# Mutating a nanobody at its interface with a winged helix-turn-helix protein

The target was a winged helix-turn-helix domain-containing protein from *Nocardioides*.

Target sequence: MPDEPRRLKDPRELRAIAHPLRMAILEQLTMHGPLTATELSERLGESPANCSWHLRKLAEHNFVEEAESTGGRRRPWQVSSIGMGWNQEDDADAETLMAGHALTRMWLERWVDRFLTAEQAVADKPEWRRAATLSQSATWLTADELAEMNAEMSAVMMRHLDRLEDPSKRPEGAQLCELVGWGAPVDPSIAGESR

Starting nanobody, numbered sequentially along its chain: QVQLVESGGGLVQAGGSLRLSCAASGSTFFIFLMGWYRQAPGKERELVAAINVFAGSTYYADSVKGRFTISRDNAKNTVYLQMNSLKPEDTAVYYCAALAFGFYYAYWGQGTQVTVSS

Co-folded model of the target and the binder:
Amino acid sequence: MPDEPRRLKDPRELRAIAHPLRMAILEQLTMHGPLTATELSERLGESPANCSWHLRKLAEHNFVEEAESTGGRRRPWQVSSIGMGWNQEDDADAETLMAGHALTRMWLERWVDRFLTAEQAVADKPEWRRAATLSQSATWLTADELAEMNAEMSAVMMRHLDRLEDPSKRPEGAQLCELVGWGAPVDPSIAGESR
Amino acid sequence: QVQLVESGGGLVQAGGSLRLSCAASGSTFFIFLMGWYRQAPGKERELVAAINVFAGSTYYADSVKGRFTISRDNAKNTVYLQMNSLKPEDTAVYYCAALAFGFYYAYWGQGTQVTVSS
């Protein structure tokens, strides 16, 4: 019985977006789209030919599509419409897991780079330097306790989510801030335990 | 873009139940966090429940713990809020939201009214 929606976690689909420029293109189209390849090249500091090539790669997997032109000769690109929501299955094969790991690594590297850039950018702004922080802690938790603590961190990060799309809700002096966090089990040897 | 459509709101007597649905369509981006917010007249919108759609972990505001349950059906791209033992204080417009992982963008539904009468 054929029946299932297309898996967004197919290794080929995951690899299609696990590329720095393709992710940057998706980010720009999400925030500012539709955009032409030339407009993307200007925003990203890439050649229009290179942007076009990556747009076509994304289009092969239905992540982007050409939109109708509005008064111009060039067709802009936009993110494609597909049903969203996805699940990680415990039985994913090794190829899928590796592709998912590559995506995780790419996002972590982007977030670290942005944090390090922000440290430099706020060096002469004491109120922002004091507000920005880097924190770490470790303790012994069960899996259920870890899941609960991670959910609480996510809820804190979601507190003012309605300000992203609605400028009228932003207090005076607000700046875009990125909050990142994760909790995971680690090898006890980092704390001097056996193994 | 992702479009979120809420349904299942309505008028219910105190002690009753409702099940809200939020169907997501559009967008190719990973949505890792989805949540339900509510806003009563004259009040700020507050997070009621959230779910990580990959890990399955959930969060509930203290005012609804034990009465509300958030769940997901990834095959239908739908998140549910089962609301039991409803109180007049639960009266609000309920909004579904989704946060696209790795992007600075959140998607919102248009809201569904829940009214709990004494």

All structures and changes in binding described here were computed predictions, and none was checked by experiment.

## CDR1, CDR2 and CDR3 aromatics

The first mutation, F29K, was predicted to diminish binding relative to the starting nanobody, which remained the parent. In CDR1, F29 had rested against the target's hydrophobic L26 and V79. The lysine lay instead against target F63, I82 and G83, and the pose shifted, separating binder F30, F54 and F103 from target W107, Q88 and M23, respectively. A charged side chain probably suited this greasy patch poorly.

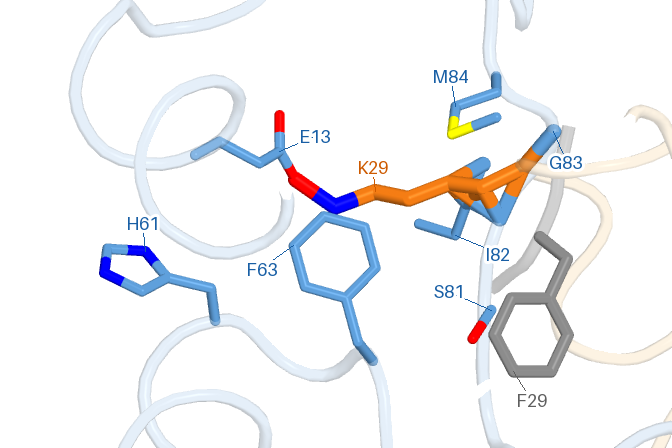
F29K near target F63, I82 and G83, with the old binder overlaid on the new pose, the old side chain gray, the new one orange and target residues blue. The close-ups each come from a single predicted structure, whose polar contacts are dashed; the discussion ignores those that don't recur across predictions.

Y104F, in CDR3, was predicted to boost binding, and this variant became the parent. The tyrosine had formed hydrogen bonds with target R114 and E178. Phenylalanine gave these up but stayed against both residues and added target L176, while binder A50 lost touch with target M158. The hydroxyl's bonds may not have repaid the cost of removing it from water, leaving a plain ring the better fit beside a leucine.

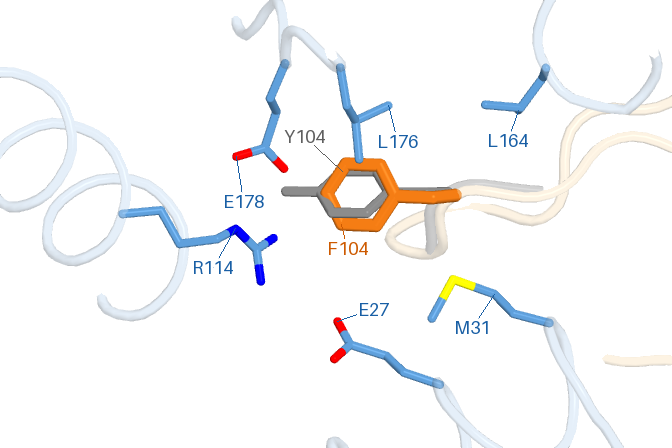
Y104F beside target R114, L176 and E178.

The prediction for Y59V was severely damaging, and the mutation was dropped. In CDR2, Y59 had lain along a target helix at E152 and A155. Valine touched A151 and A155 instead. Elsewhere, binder F32 lost target G85 and W86, and binder R45 gained target D162. A short, branched side chain probably could not cover the helix as a broad ring did.

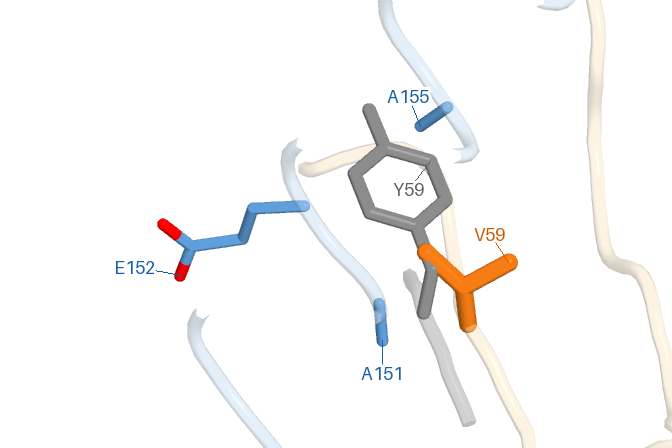
Y59V with target A151, E152 and A155.

F103L was predicted to diminish binding and was not kept. The CDR3 phenylalanine had reached target M23, L26, E27, T30 and W107, whereas leucine retained only E27 and T30. Binder F30 and F54 also lost target M23 and R7, respectively. Hydrophobicity alone seemed insufficient here, since bridging these target residues apparently took the size and flat shape of a ring.

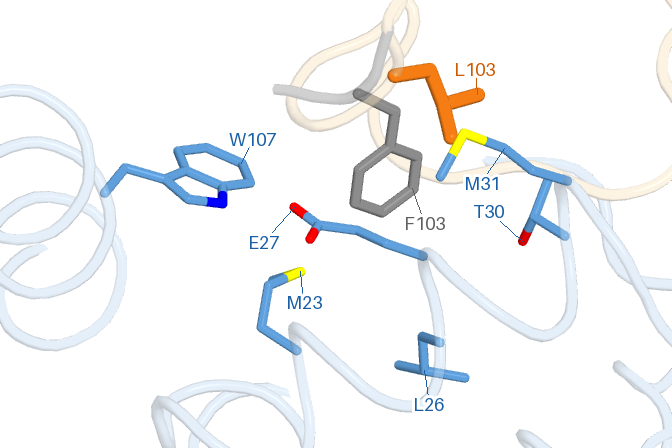
F103L among target M23, L26, E27, T30 and W107.

## Small side chains in the loops

With S27A, predicted binding was essentially unchanged, so the parent kept its serine. This CDR1 residue had leaned on target S80, while alanine only grazed V79 and S80. The backbone of binder F54 gained a hydrogen bond to target R7, and binder F30 lost target M23. The serine hydroxyl appeared to contribute little overall.

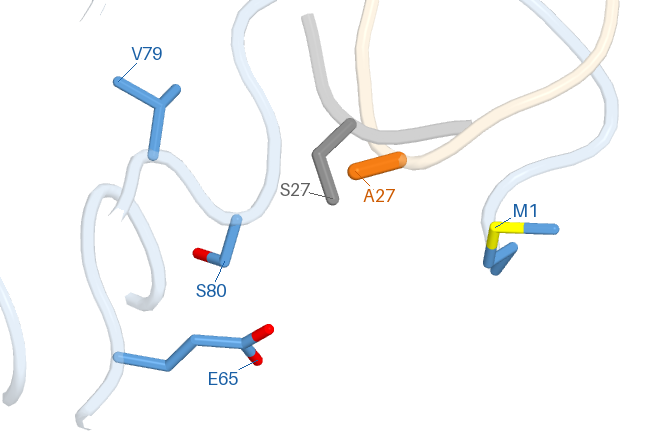
S27A near target V79 and S80.

A55G in CDR2 was predicted to be tolerated, with no gain to carry forward. Alanine had only brushed target Q88, and glycine made no lasting contact. Binder S27 and I31 picked up target V79 and M84, respectively, to no evident benefit. Removing a methyl group that did so little at the interface presumably cost little.

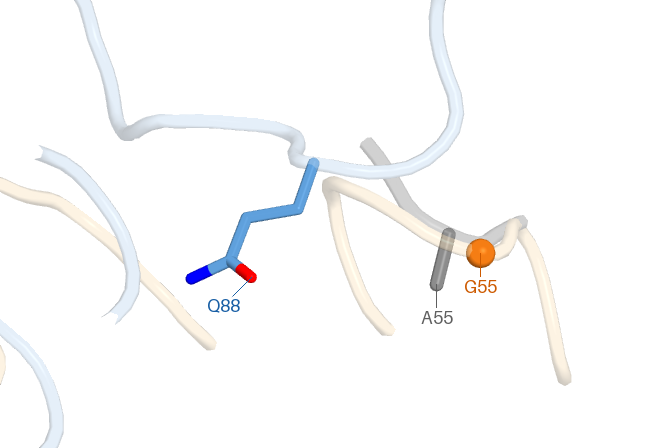
A55G next to target Q88.

A97W, at the base of CDR3, was predicted to diminish binding sharply and was discarded. Alanine had made only glancing contact with target L161. The tryptophan variant could not be placed reliably on the target, so there were no new contacts to interpret. The bulky indole may have crowded the interface or disturbed the loop: a lightly contacting residue does not necessarily have room to grow.

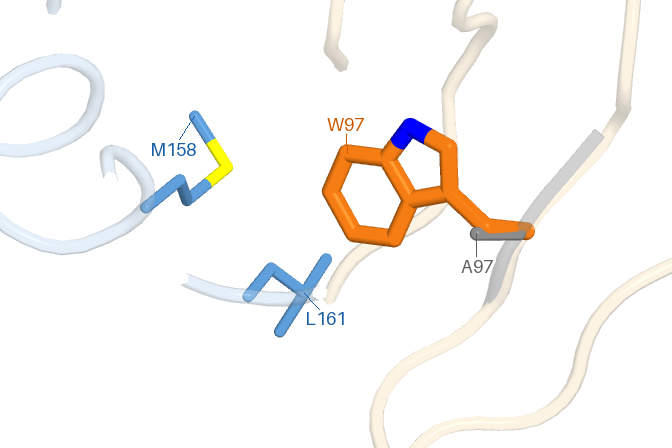
The A97W site with target M158 and L161.

## CDR1 and CDR2 along the target's S80–N87 loop

Together, S27I and F29W were predicted to be tolerated, and the parent stayed as it was. I27 traded the contact with target S80 for one with G83 and formed backbone-to-backbone hydrogen bonds with target I82 and G83. W29 kept target I17 and L26, exchanging F63 for M23 and M84. Binder A50 regained target M158, but binder F30 and F32 lost target M23 and G85, respectively. The patch seemed to accept a larger aromatic more readily than lysine, although either mutation could have masked the other's effect.

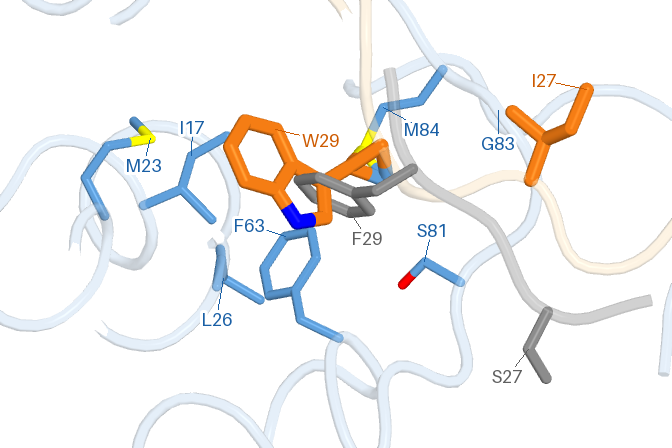
S27I and F29W among target I17, M23, L26, F63, G83 and M84.

The pair T28Y and F54N was predicted to be advantageous, and both joined Y104F in the parent. Y28 lay against target I82 and G83, without the backbone hydrogen bonds that threonine had made to S81 and G83. In CDR2, F54 had touched target R7, M84, G85 and Q88. Asparagine kept Q88 and formed a hydrogen bond to the backbone of target W86.

Binder A50 and N77 also gained target M158 and M84, respectively, while binder F30 lost target M23. An amide can satisfy exposed backbone groups, and a ring can cover a loop's surface, so either mutation or both could have been responsible.

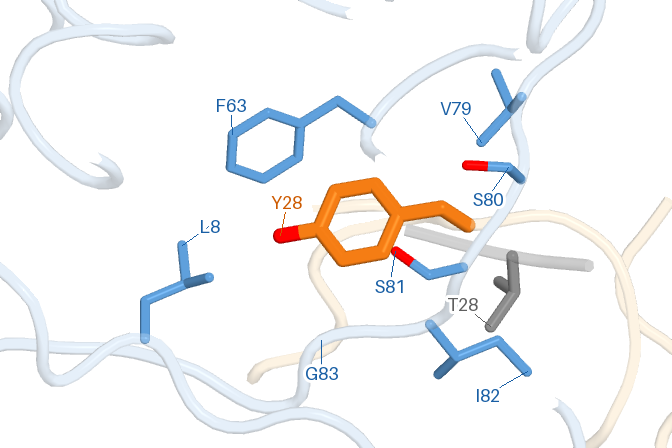
T28Y beside target S81, I82 and G83.

Combining Y28R with F32Y was predicted to be damaging, and neither was retained. Arginine merely skimmed target I82, G83 and M84, where Y28 had sat against the first two. Y32 made no persistent contact, whereas F32 had met target G85 and W86. Both mutations added polarity where rings had covered the loop, which may explain the loss, but their effects could not be separated.

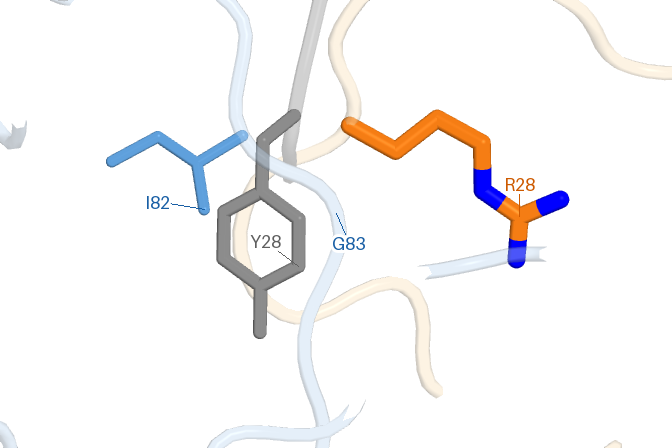
Y28R near target I82 and G83, with the old binder overlaid on the new pose.

## Side chains facing the target's helices

For F101T in CDR3, the prediction was diminished binding, so phenylalanine stayed. Its ring had nestled among target W86, W107 and W111, of which threonine reached only W107. Binder F30 gained target L103 and W107, and binder F32 also gained W107, while binder F103 lost it. This rearrangement apparently could not replace a ring within the tryptophan cluster.

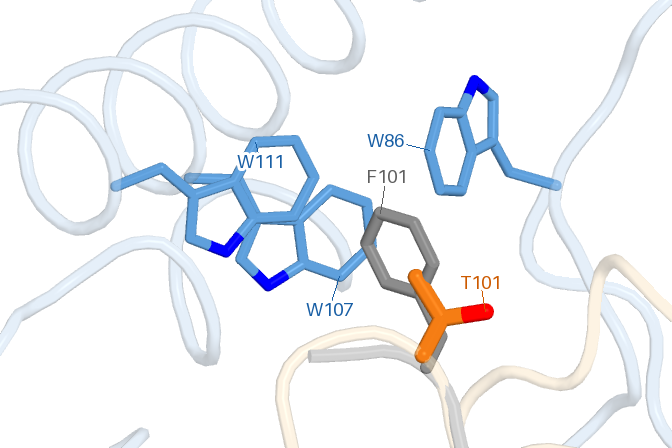
F101T among target W86, W107 and W111.

Y105K was predicted to boost binding and was carried into the parent. The CDR3 tyrosine had scarcely reached target L164 and E165. Lysine lay against target T30 and E165 and formed a salt bridge with the glutamate. Elsewhere, binder F29 gained target W107, and binder Y28 lost its packing against target I82. The likely benefit was that an underused ring gave way to a flexible, positive side chain with an acidic partner in reach.

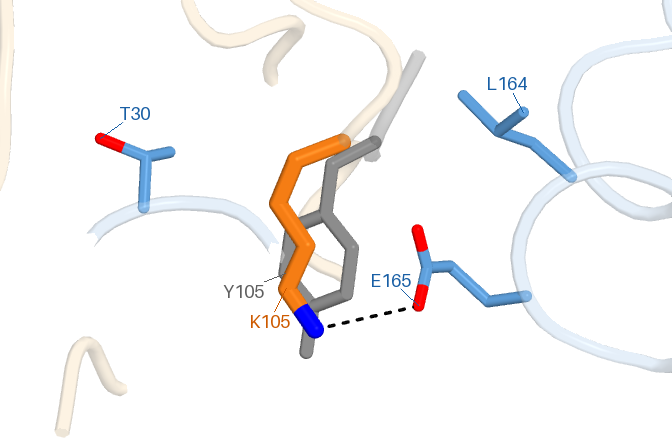
Y105K with target T30, L164 and E165.

Y59F left predicted binding about level with the parent and was not adopted. Phenylalanine held on to target E152 and A155, though not A151. Binder N54 gained target Q88, and binder F29 lost target W107. Set beside the valine variant, this result suggested that the ring mattered at position 59 and the hydroxyl was dispensable.

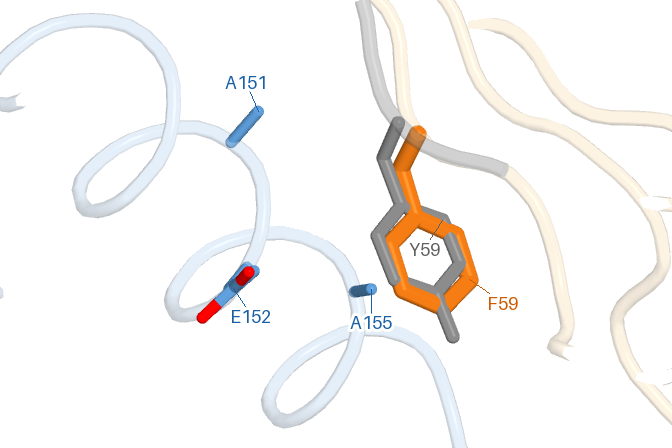
Y59F against target A151, E152 and A155.

G102R in CDR3 was predicted to be highly damaging, and the parent kept glycine. That residue had made only faint contacts with target E27, W107, W111, R114 and E178. Arginine formed a salt bridge with E27 and pressed against target W107, R110 and W111, but brought its charge close to the positive R110 and R114.

Binder Y28 lost its backbone hydrogen bond with target I82, and binder F29 and F103 lost target W107. New contacts from binder F29 to target F63 and from binder L99 to target L161 did not compensate. Repulsion and crowding probably outweighed the salt bridge, a reason to inspect every neighbor before adding a charge.

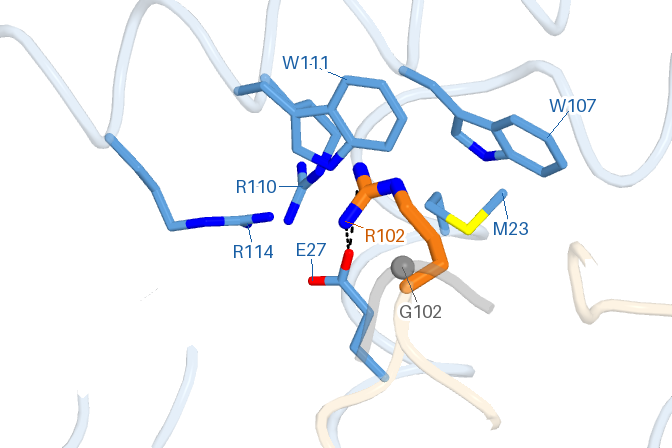
G102R among target E27, W107, R110, W111 and R114.

## Around target W86

The CDR1 mutation F30L was predicted to be tolerated, but offered no reason to replace the parent. Phenylalanine had touched target L8, I17, G83, G85 and W86. Leucine kept only G85 and W86, and binder F29 lost target W107. The contacts did not explain why this smaller footprint cost so little.

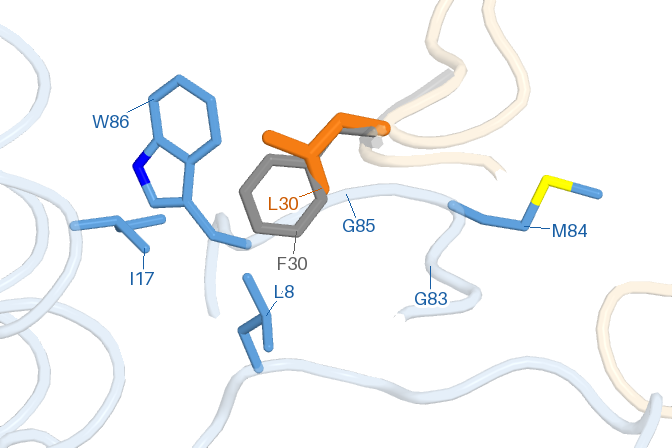
F30L near target L8, I17, G83, G85 and W86.

F101V was predicted to diminish binding and was set aside. Of target W86, W107 and W111, valine reached only the last. Binder F29 lost target M23 and W107, and binder V53 lost target M84, although binder Y28 settled back against target I82. Since nonpolar valine and polar threonine both fell short, the missing feature was probably the ring's size or aromatic character.

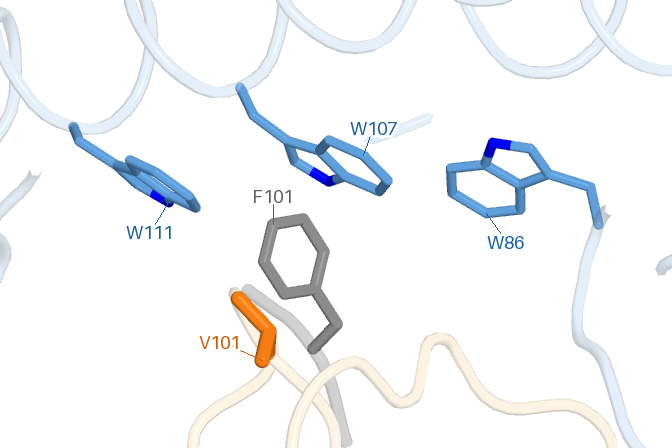
F101V with target W86, W107 and W111.

## CDR3 beside target L161 and E165

A106S made no appreciable difference to predicted binding, and alanine was retained. Both residues touched target L161 and formed a hydrogen bond from their backbone to target E165. Serine added one to the backbone of L161, while binder W108 lost target E165 and binder N54 gained target Q88. The new bond may only have replaced one that the hydroxyl would otherwise make with water.

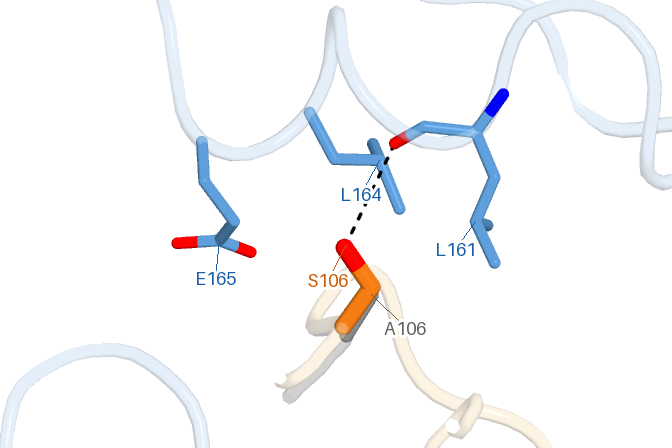
A106S beside target L161, L164 and E165.

## The whole interface

The best design carried T28Y, F54N, Y104F and Y105K. It was predicted to bind far better than the starting nanobody, and its interface was modelled with confidence.

Final sequence: QVQLVESGGGLVQAGGSLRLSCAASGSYFFIFLMGWYRQAPGKERELVAAINVNAGSTYYADSVKGRFTISRDNAKNTVYLQMNSLKPEDTAVYYCAALAFGFFKAYWGQGTQVTVSS

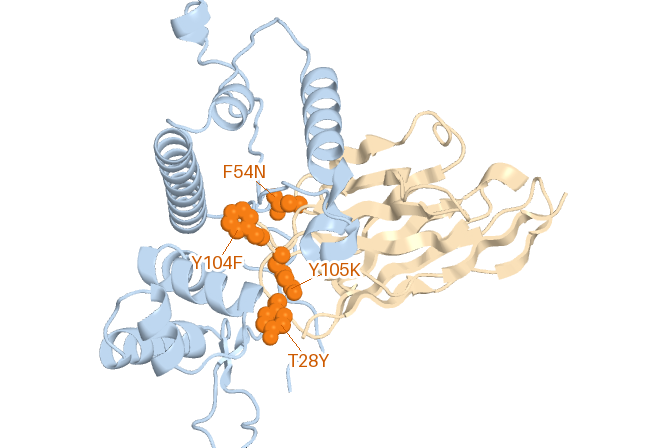
The final complex, with the target pale blue, the binder pale orange and side chains that differ from the start as orange spheres.

The predictions favored aromatic rings at the main contact positions: binder F101 among the target's tryptophans, F103 between the M23–T30 stretch and W107, and tyrosine or phenylalanine at 59 against target E152 and A155. Binder position 29 appeared to suit a large hydrophobic residue, while 30 accepted leucine. Framework residues Y37, L47 and W108 also met the target between A155 and E165, but were never varied.

Polar groups were favored selectively. Binder K105 paired with target E165, and N54, favored jointly with Y28, bonded to the backbone of target W86, whereas position 104 fared better without its hydroxyl. The predictions argued against small, nonaromatic replacements at binder positions 59, 101 and 103, as well as lysine at 29, the Y28R and F32Y pair, tryptophan at 97, and arginine at 102 beside the target's own arginines.